# Side-chain variation at a nanobody interface with thymidylate kinase

The target is thymidylate kinase from Acidaminococcus: MKKGLFITLEGPDGSGKTTQAKRLKAYLETKGREVVLTREPGGTGLAETLRSLALSPEITMSKRVESLLHVAARADHVDKVIRPALEAGKVVICDRFSDSTLIYQGILGGMDLDELERLSLFGSKGLSPDVTFLIDGNPRVLLSRREARGVTDKFEAQGLLFQEKIRQGYLTLLDRYPERMILIDGEGTPDSVTDALIKKVEKFL

The starting binder is a nanobody of 115 residues: QLQLVESGGGLVQAGGSMRLSCAASRNLSGFEVGWHRQAPGKQRELVAKIYGKIIEYADSVKGRFTISRDNTKNTVYLQMNSLKVEDTAVYYCAALHPLWLYEYWGQGTQVTVSS

Computed backbone of the complex, before any changes:
């Protein structure tokens, strides 16, 4: 039985993560692997309930409480979906995971990165990705492309300053986690991005 | 369920000023909040966005428009000065929760700038 492989995809909005996750799953299936494709936030009924609670208009909560709820949703997702699949020798591809929390709550939101990392590891019961693919690119290039935008009309003039700050945040995380984060050039065609992902993932198979 | 209600739109002469308000049904702490606009025959575009201390403006409105928020009133404002005819559009308030990836939009308010 092959060892489980935990893959996460990260990157700014418009980078095509959802499309690339599906393509990577299809490729790994041609290599004889069973693949679970999932995403955060969500992935379980409890996670959706926690999401509804966090978004309830009658509930006020601090940023700290919101982070704890998000970690609780992650814990349930790990317990019910991710870890069982990995223990069964499957590949898990997760669209967004703990690194997204570090970007939005940490780098952009001002919370301490070490504390968020410890909180995330507590929630995942120590589980970390074996590899994280950071799909990177100039936000102007990524957002101008039909597939890269994800939602065509609403996001035409999406905040380029915000996306550049998110991009720089991810590049900082690349420096923090150089052994598990791999930079993927996301500015090419969807096929070229897929080819790059495939070349990098083969050494983990 | 978060509701966003825009107000303050209407008719104004070029060179004039107007303030739009977006009243939320809950505290917007933790949300990226912004104003978008859609002119006749055009796609919706970002006007201004605020998240924490980070603020961004579209190039076409820099120096003329100011976004601000009052978390005690669950309200986001767009102060529009030196208005031009090309600012004529329906203006929408939007809020995105980046942690839970949930997006809310208001129904819009019409701004018409006459020459």
């Amino acid at each position: 039985m092959k060892k489980g492989l935990f893959i996460t995809l990260e990157g700014p909005d418009g980078s095509g993560k959802t499309t690339q996750a599906k393509r990577l799953k299809a490729y790994l299936e041609t290599k004889g692997r069973e693949v679970v494709l999932t995403r955060e936030p969500g992935g379980t009924g409890l996670a959706e309930t926690l999401r509804s609670l966090a978004l309830s208009p009658e509930i006020t909560m601090s940023k700290r409480v919101e982070s704890l709820l998000h970690v609780a949703a992650r814990a349930d997702h790990v317990d019910k979906v991710i870890r069982p699949a990995l223990e069964a020798g499957k590949v898990v591809i997760c669209d967004r995971f703990s690194d997204s929390t570090l970007i939005y709550q940490g780098i952009l939101g001002g919370m301490d990165l070490d504390e968020l990392e410890r909180l995330s590891l507590f929630g995942s019961k120590g589980l970390s990705p074996d590899v994280t693919f950071l799909i990177d690119g100039n936000p102007r290039v990524l957002l101008s492309r039909r597939e890269a935008r994800g939602v065509t009309d609403k996001f035409e003039a999406q905040g380029l300053l915000f996306q550049e700050k998110i991009r720089q945040g991810y590049l900082t995380l690349l420096d923090r986690y150089p052994e598990r984060m791999i930079l993927i050039d996301g500015e090419g065609t969807p096929d070229s991005v897929t080819d790059a992902l495939i070349k990098k993932v083969e050494k983990f198979l | 369920q978060l509701q966003l209600v825009e107000s303050g739109g209407g008719l104004v002469q070029a060179g004039g000023s107007m303030r739009l308000s977006c009243a939320a049904s809950r505290n917007l702490s933790g949300f990226e909040v912004g104003w978008h606009r859609q002119a006749p025959g055009k796609q919706r575009e970002l006007v201004a966005k605020i998240y924490g201390k980070i603020i961004e403006y579209a190039d076409s409105v820099k120096g003329r428009f100011t976004i601000s928020r009052d978390n005690t009133k669950n309200t986001v404002y767009l102060q529009m000065n030196s208005l031009k005819v090309e600012d004529t559009a329906v203006y929408y308030c939007a809020a995105l929760h980046p942690l839970w990836l949930y997006e809310y939009w208001g129904q819009g308010t019409q701004v018409t700038v006459s020459s």

The site spans target helices carrying R51, L55, E66, H70, Y104 and F162, together with loops around P41 and F155. The nanobody's CDR3 initially lies mainly against target R51, L55 and H70, while CDR2 gathers around target F162. Numbering is sequential along each chain and follows no antibody scheme.

All complexes here are modeled, and every binding outcome is a prediction drawn from them. Each step applies one or two swaps to the baseline, the best design so far, and swaps carry forward only when they improve on it.

## CDR2 and the target backbone

The first step, E56V in CDR2, is a predicted loss. The glutamate lies along target G159 to F162 and hydrogen-bonds to the backbone of L160, L161 and F162. Valine's side chain cannot accept such bonds, which may explain why the variant has no reliable pose.

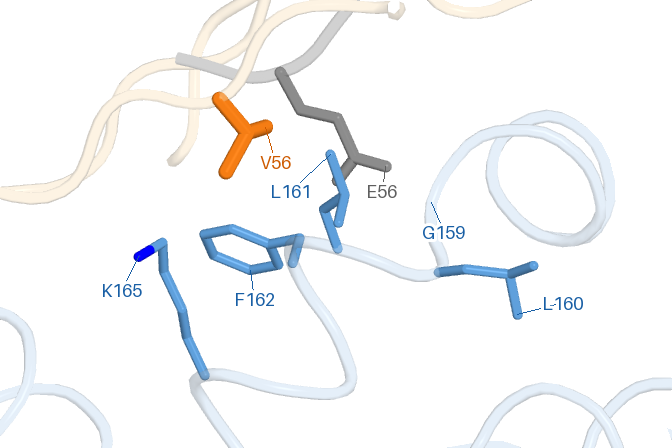
E56V beside target G159 to F162 and K165, with the old side chain gray, the new one orange and target residues blue. In every panel, a dashed line is a polar contact in that particular model; the text follows the consensus of the predictions, so the two can differ.

G52N, also in CDR2, is expected to enhance affinity and enters the baseline. Glycine has no steady partner, whereas asparagine hydrogen-bonds to target K63 and the backbone of L108 and G109. Its small amide appears well suited to this polar edge. Elsewhere, binder F31 gains contact with target L55, while packing on target L160 and E66 diminishes.

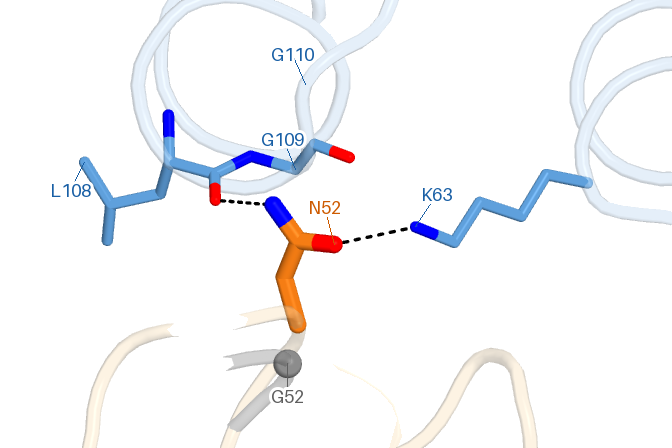
G52N with target K63, L108, G109 and G110.

## The edges of the CDR3 contact

F31Y+Y102H, spanning CDR1 and CDR3, is predicted to bind much more weakly. Both original rings rest on target L55, and binder Y102 also meets target R51. The variant cannot be placed with confidence. Added polarity beside a leucine may be responsible, but neither swap is isolated.

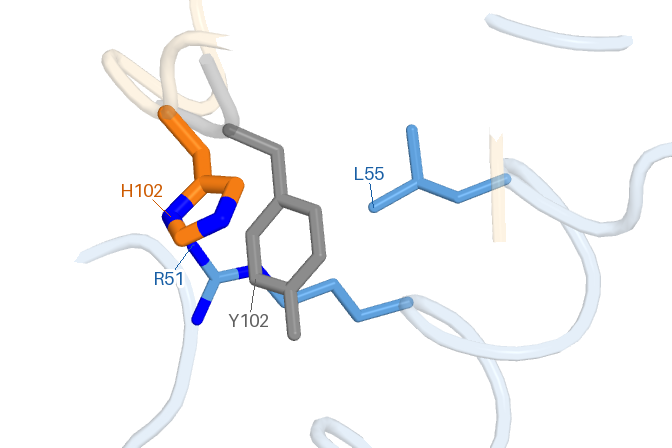
Y102H laid onto the baseline pose, beside target R51 and L55.

Y102D alone brings a large predicted loss. Aspartate might seem a natural partner for target R51, yet no dependable complex emerges. A likely cost is putting a charge where the ring covers the nonpolar target L55.

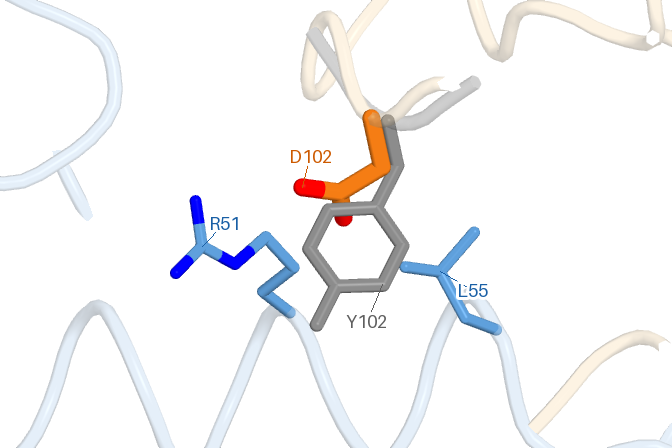
Y102D with target R51 and L55.

With N52H+L101D, the nanobody is far less likely to bind, by the model, and its placement is uncertain. The pair replaces the hydrogen-bonding CDR2 amide with a bulkier ring and turns the CDR3 leucine on target P41 into an acid. Either change could account for the result.

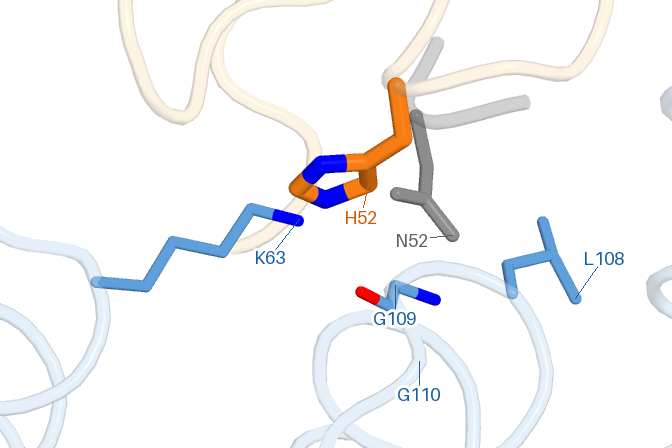
N52H superimposed on the baseline pose, near target K63 and L108 to G110.

## The target loop around F155

L96Y in CDR3 yields a large predicted gain and is carried forward. Leucine makes no lasting contact, but tyrosine reaches target F155 and E156. Binder E32 and H36 also close on F155, and H36 hydrogen-bonds to target Q158, although binder F31 leaves target L55. The longer aromatic side chain seems to help draw this target loop against the nanobody.

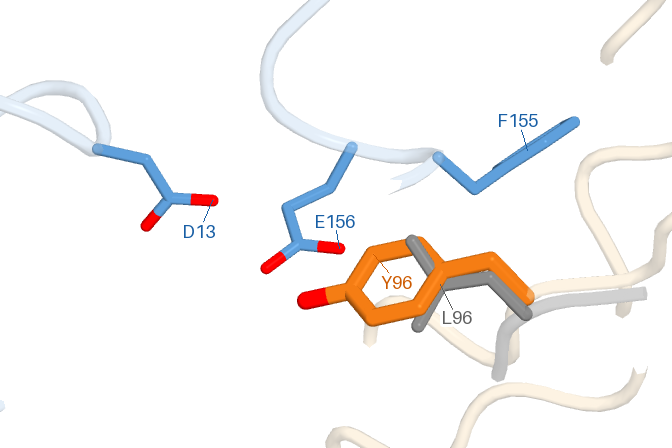
L96Y with target D13, F155 and E156.

E32K in CDR1 is expected to reduce affinity sharply. The glutamate lies against target F155, and the lysine variant finds no convincing pose. Charge reversal may disturb the surroundings of that ring, though the packing contact alone does not explain the result.

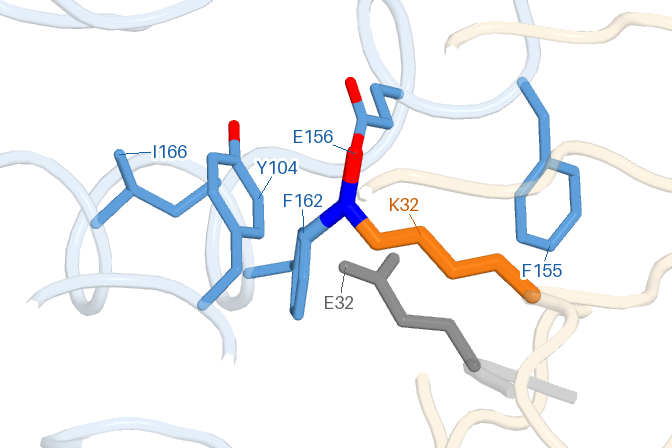
E32K among target Y104, F155, E156 and F162.

## The CDR3 tip and flanking contacts

R26P+W100L is predicted to bind far more weakly. In CDR1, R26 bonds to the backbone of target A54 and forms a salt bridge with E66. In CDR3, W100 fills a largely hydrophobic pocket that includes target P41, L50, L55, L69 and A73. Leucine probably underfills it, but the variant has no trustworthy pose and the proline may share the blame.

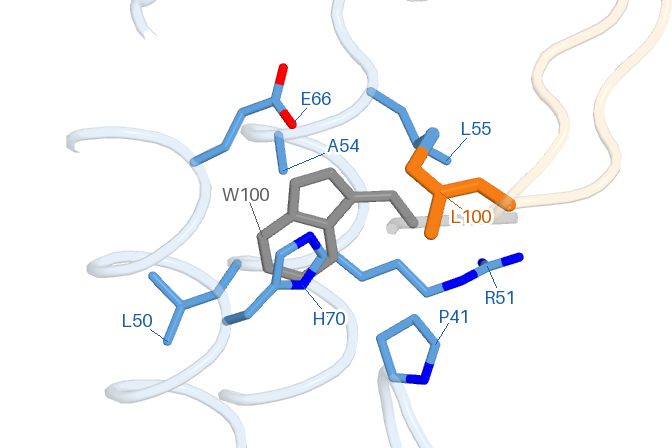
W100L with target P41, L50, R51, L55 and H70.

The next step, L99S in CDR3, gives a large predicted loss. Leucine packs against target H70 and Q105, and serine hydrogen-bonds to both. Despite further new bonds elsewhere, binder E32 and H36 lose target F155, and the salt bridge from binder R26 breaks. The added polar contacts apparently cannot replace a well-fitted hydrophobic side chain.

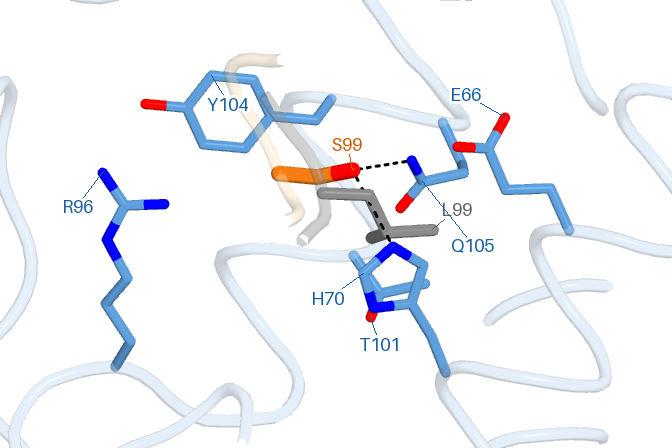
L99S with target H70, Y104 and Q105.

E56M in CDR2 makes binding much less likely, by the model. Methionine still touches target L161 and F162, but the backbone hydrogen bonds vanish, and binder Y96 loses target E156. Together with the valine result, this suggests that the position depends on a carboxylate accepting bonds from backbone amides at the start of a helix.

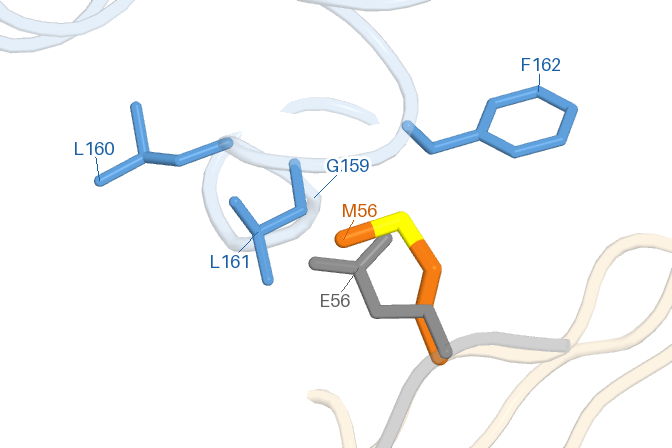
E56M alongside target G159 to F162.

## CDR1 and the flank of CDR3

For G30L in CDR1, the outcome is a large predicted loss. Glycine only grazes target E66, whereas leucine contacts M61, S62, K63 and E66. Binder R26 meanwhile loses its salt bridge to target E66. The extra contact may be costly because it presses a nonpolar group against charged residues.

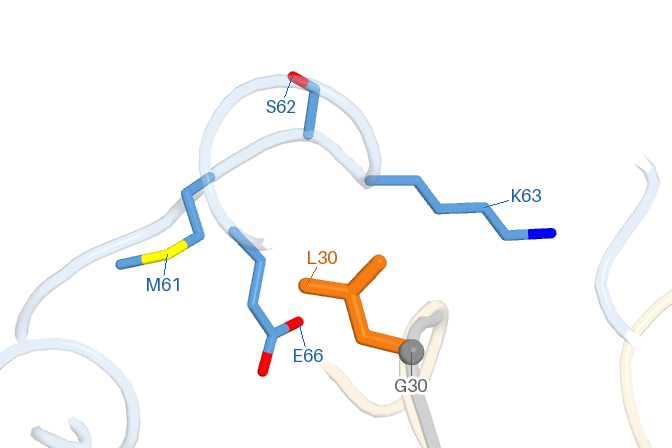
G30L with target M61, S62, K63 and E66.

G34L, also in CDR1, is expected to reduce affinity greatly. The glycine sits at the margin of target F155, and with leucine no settled complex forms. The absence of a side chain here plausibly leaves room for the target's ring.

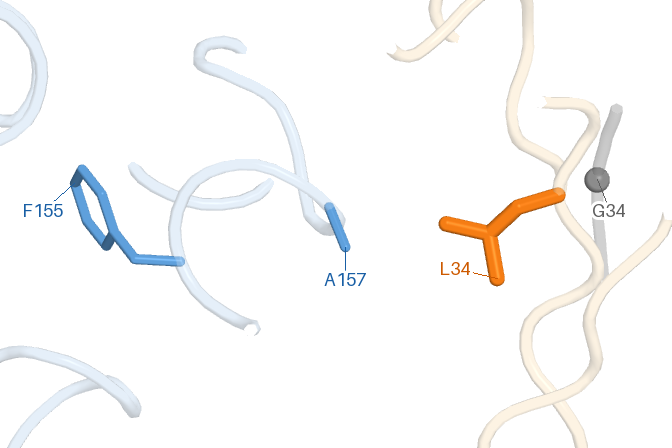
G34L near target F155 and A157.

E103K in CDR3 is predicted to bind much more weakly. The glutamate lies near the like-charged target E156, so a lysine looks attractive on electrostatic grounds. Nevertheless, the variant lacks a credible pose, a result this charge pairing does not explain.

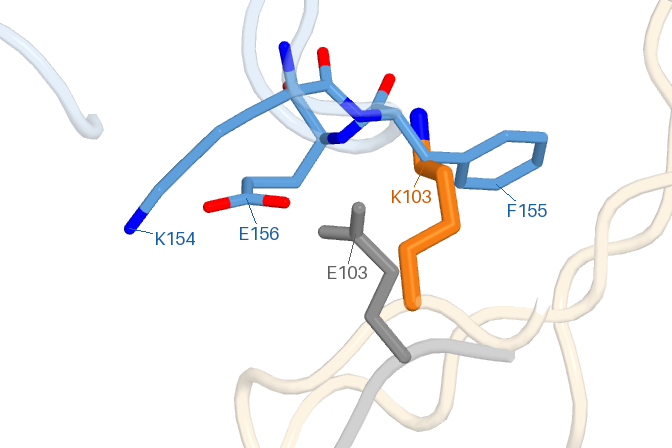
E103K laid onto the baseline pose, beside target K154, F155 and E156.

I50L+Y102A produces a predicted gain, and both swaps join the baseline. In CDR2, either side chain at binder position 50 scarcely reaches target F162. In CDR3, alanine keeps the contact with target L55, so a ring is dispensable there. Binder H36 loses its bond to target Q158. These contacts do not explain the gain, and neither swap can be credited alone.

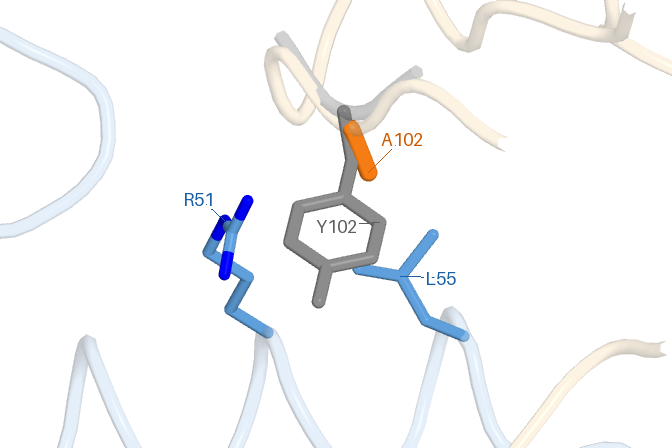
Y102A with target R51 and L55.

Y96E+E103I, both in CDR3, leaves the nanobody far less likely to bind, by the model. In the baseline, Y96 packs against target F155 and hydrogen-bonds to E156, while binder E103 lies on target K154 and F155 and bonds to the latter's backbone. The variant has no secure placement. Lost aromatic packing, a new acid near target E156 and the missing backbone bond could each contribute.

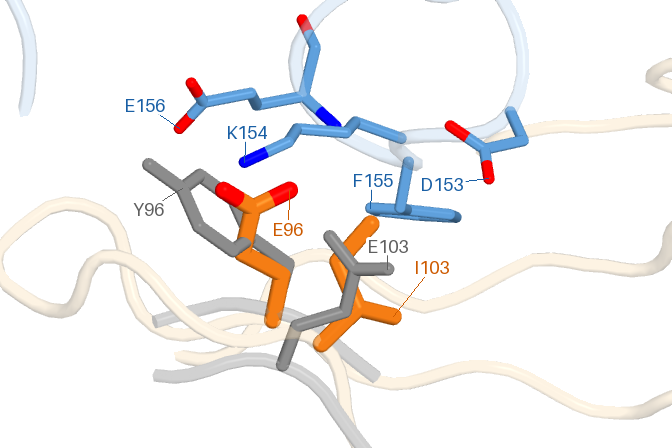
Y96E+E103I overlaid on the baseline pose, with target D153 to E156.

## CDR1 and sites in the other loops

S29D+L101I leaves predicted affinity about unchanged and is not retained. In CDR1, aspartate rests on target K63, which serine hardly reaches. In CDR3, isoleucine preserves the contact with target P41 and the backbone-mediated bond to R51, but loses R96. A similar hydrophobic residue thus seems tolerated, unless the swaps offset each other.

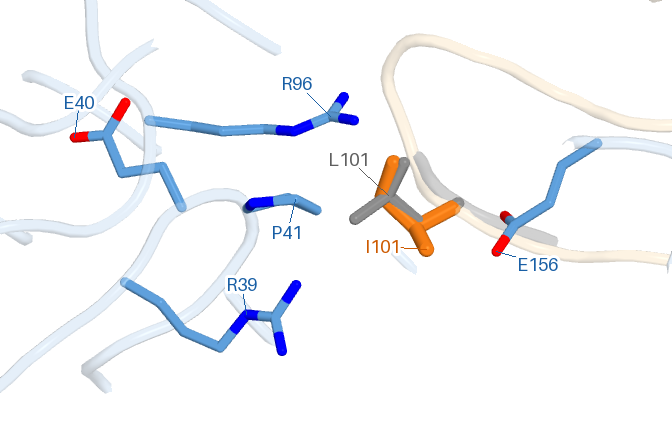
L101I with target R39, E40, P41 and R96.

G34K in CDR1 results in a large predicted loss. Lysine, like glycine, only brushes target F155, but binder E32 and H36 lose their packing on that residue and binder K49 loses its bond to the F155 backbone. As with leucine, bulk here probably disrupts the seating of the ring.

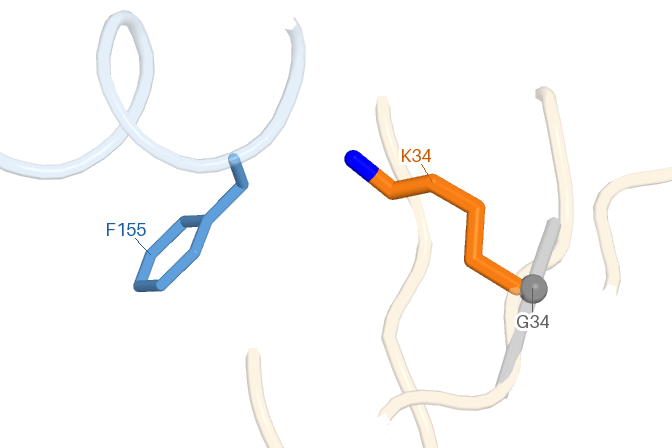
G34K beside target F155.

R26G+L50V is predicted to bind about as tightly as the baseline, which stays in place. Glycine in CDR1 gives up the bond to target A54 and most contact with P57, while valine in CDR2 remains marginal to target F162. The arginine therefore looks dispensable, hinting that the earlier R26P+W100L loss stems from removing tryptophan or introducing proline.

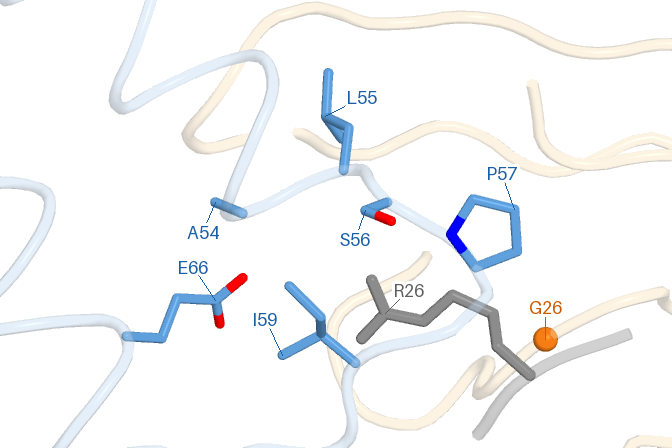
R26G with target A54 to P57, I59 and E66.

## The interface as a whole

The best design carries I50L+G52N+L96Y+Y102A and is predicted to bind far more tightly than the start, with a confidently modeled interface.

Its sequence is: QLQLVESGGGLVQAGGSMRLSCAASRNLSGFEVGWHRQAPGKQRELVAKLYNKIIEYADSVKGRFTISRDNTKNTVYLQMNSLKVEDTAVYYCAAYHPLWLAEYWGQGTQVTVSS

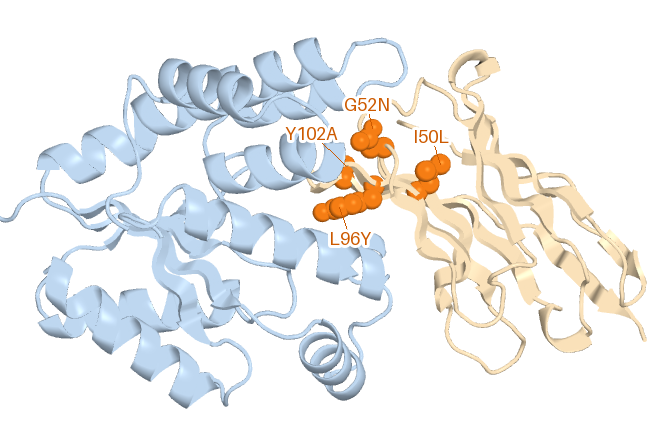
The final complex, with the target pale blue, the binder pale orange and side chains that differ from the start as orange spheres.

The predictions favor a hydrophobic CDR3 tip, with L99 against target H70 and Q105, W100 in the pocket by target L55 and L69, and leucine or isoleucine at 101 on target P41. Of these, only position 99 is tested alone. Around target F155, they favor tyrosine at binder position 96, glutamates at 32 and 103, and glycine at 34. In CDR2, they favor polar groups that bond to the target backbone, namely asparagine at 52 and glutamate at 56. Alanine suffices at binder position 102, and positions 26, 29 and 50 appear to allow some variation.

The modeled results argue against bulk at binder positions 30 and 34, lysine at 32 or 103, aspartate at 102, serine at 99 and hydrophobic replacements at 56. New contacts appear to pay only when their chemistry suits the local surface and the main anchors stay intact.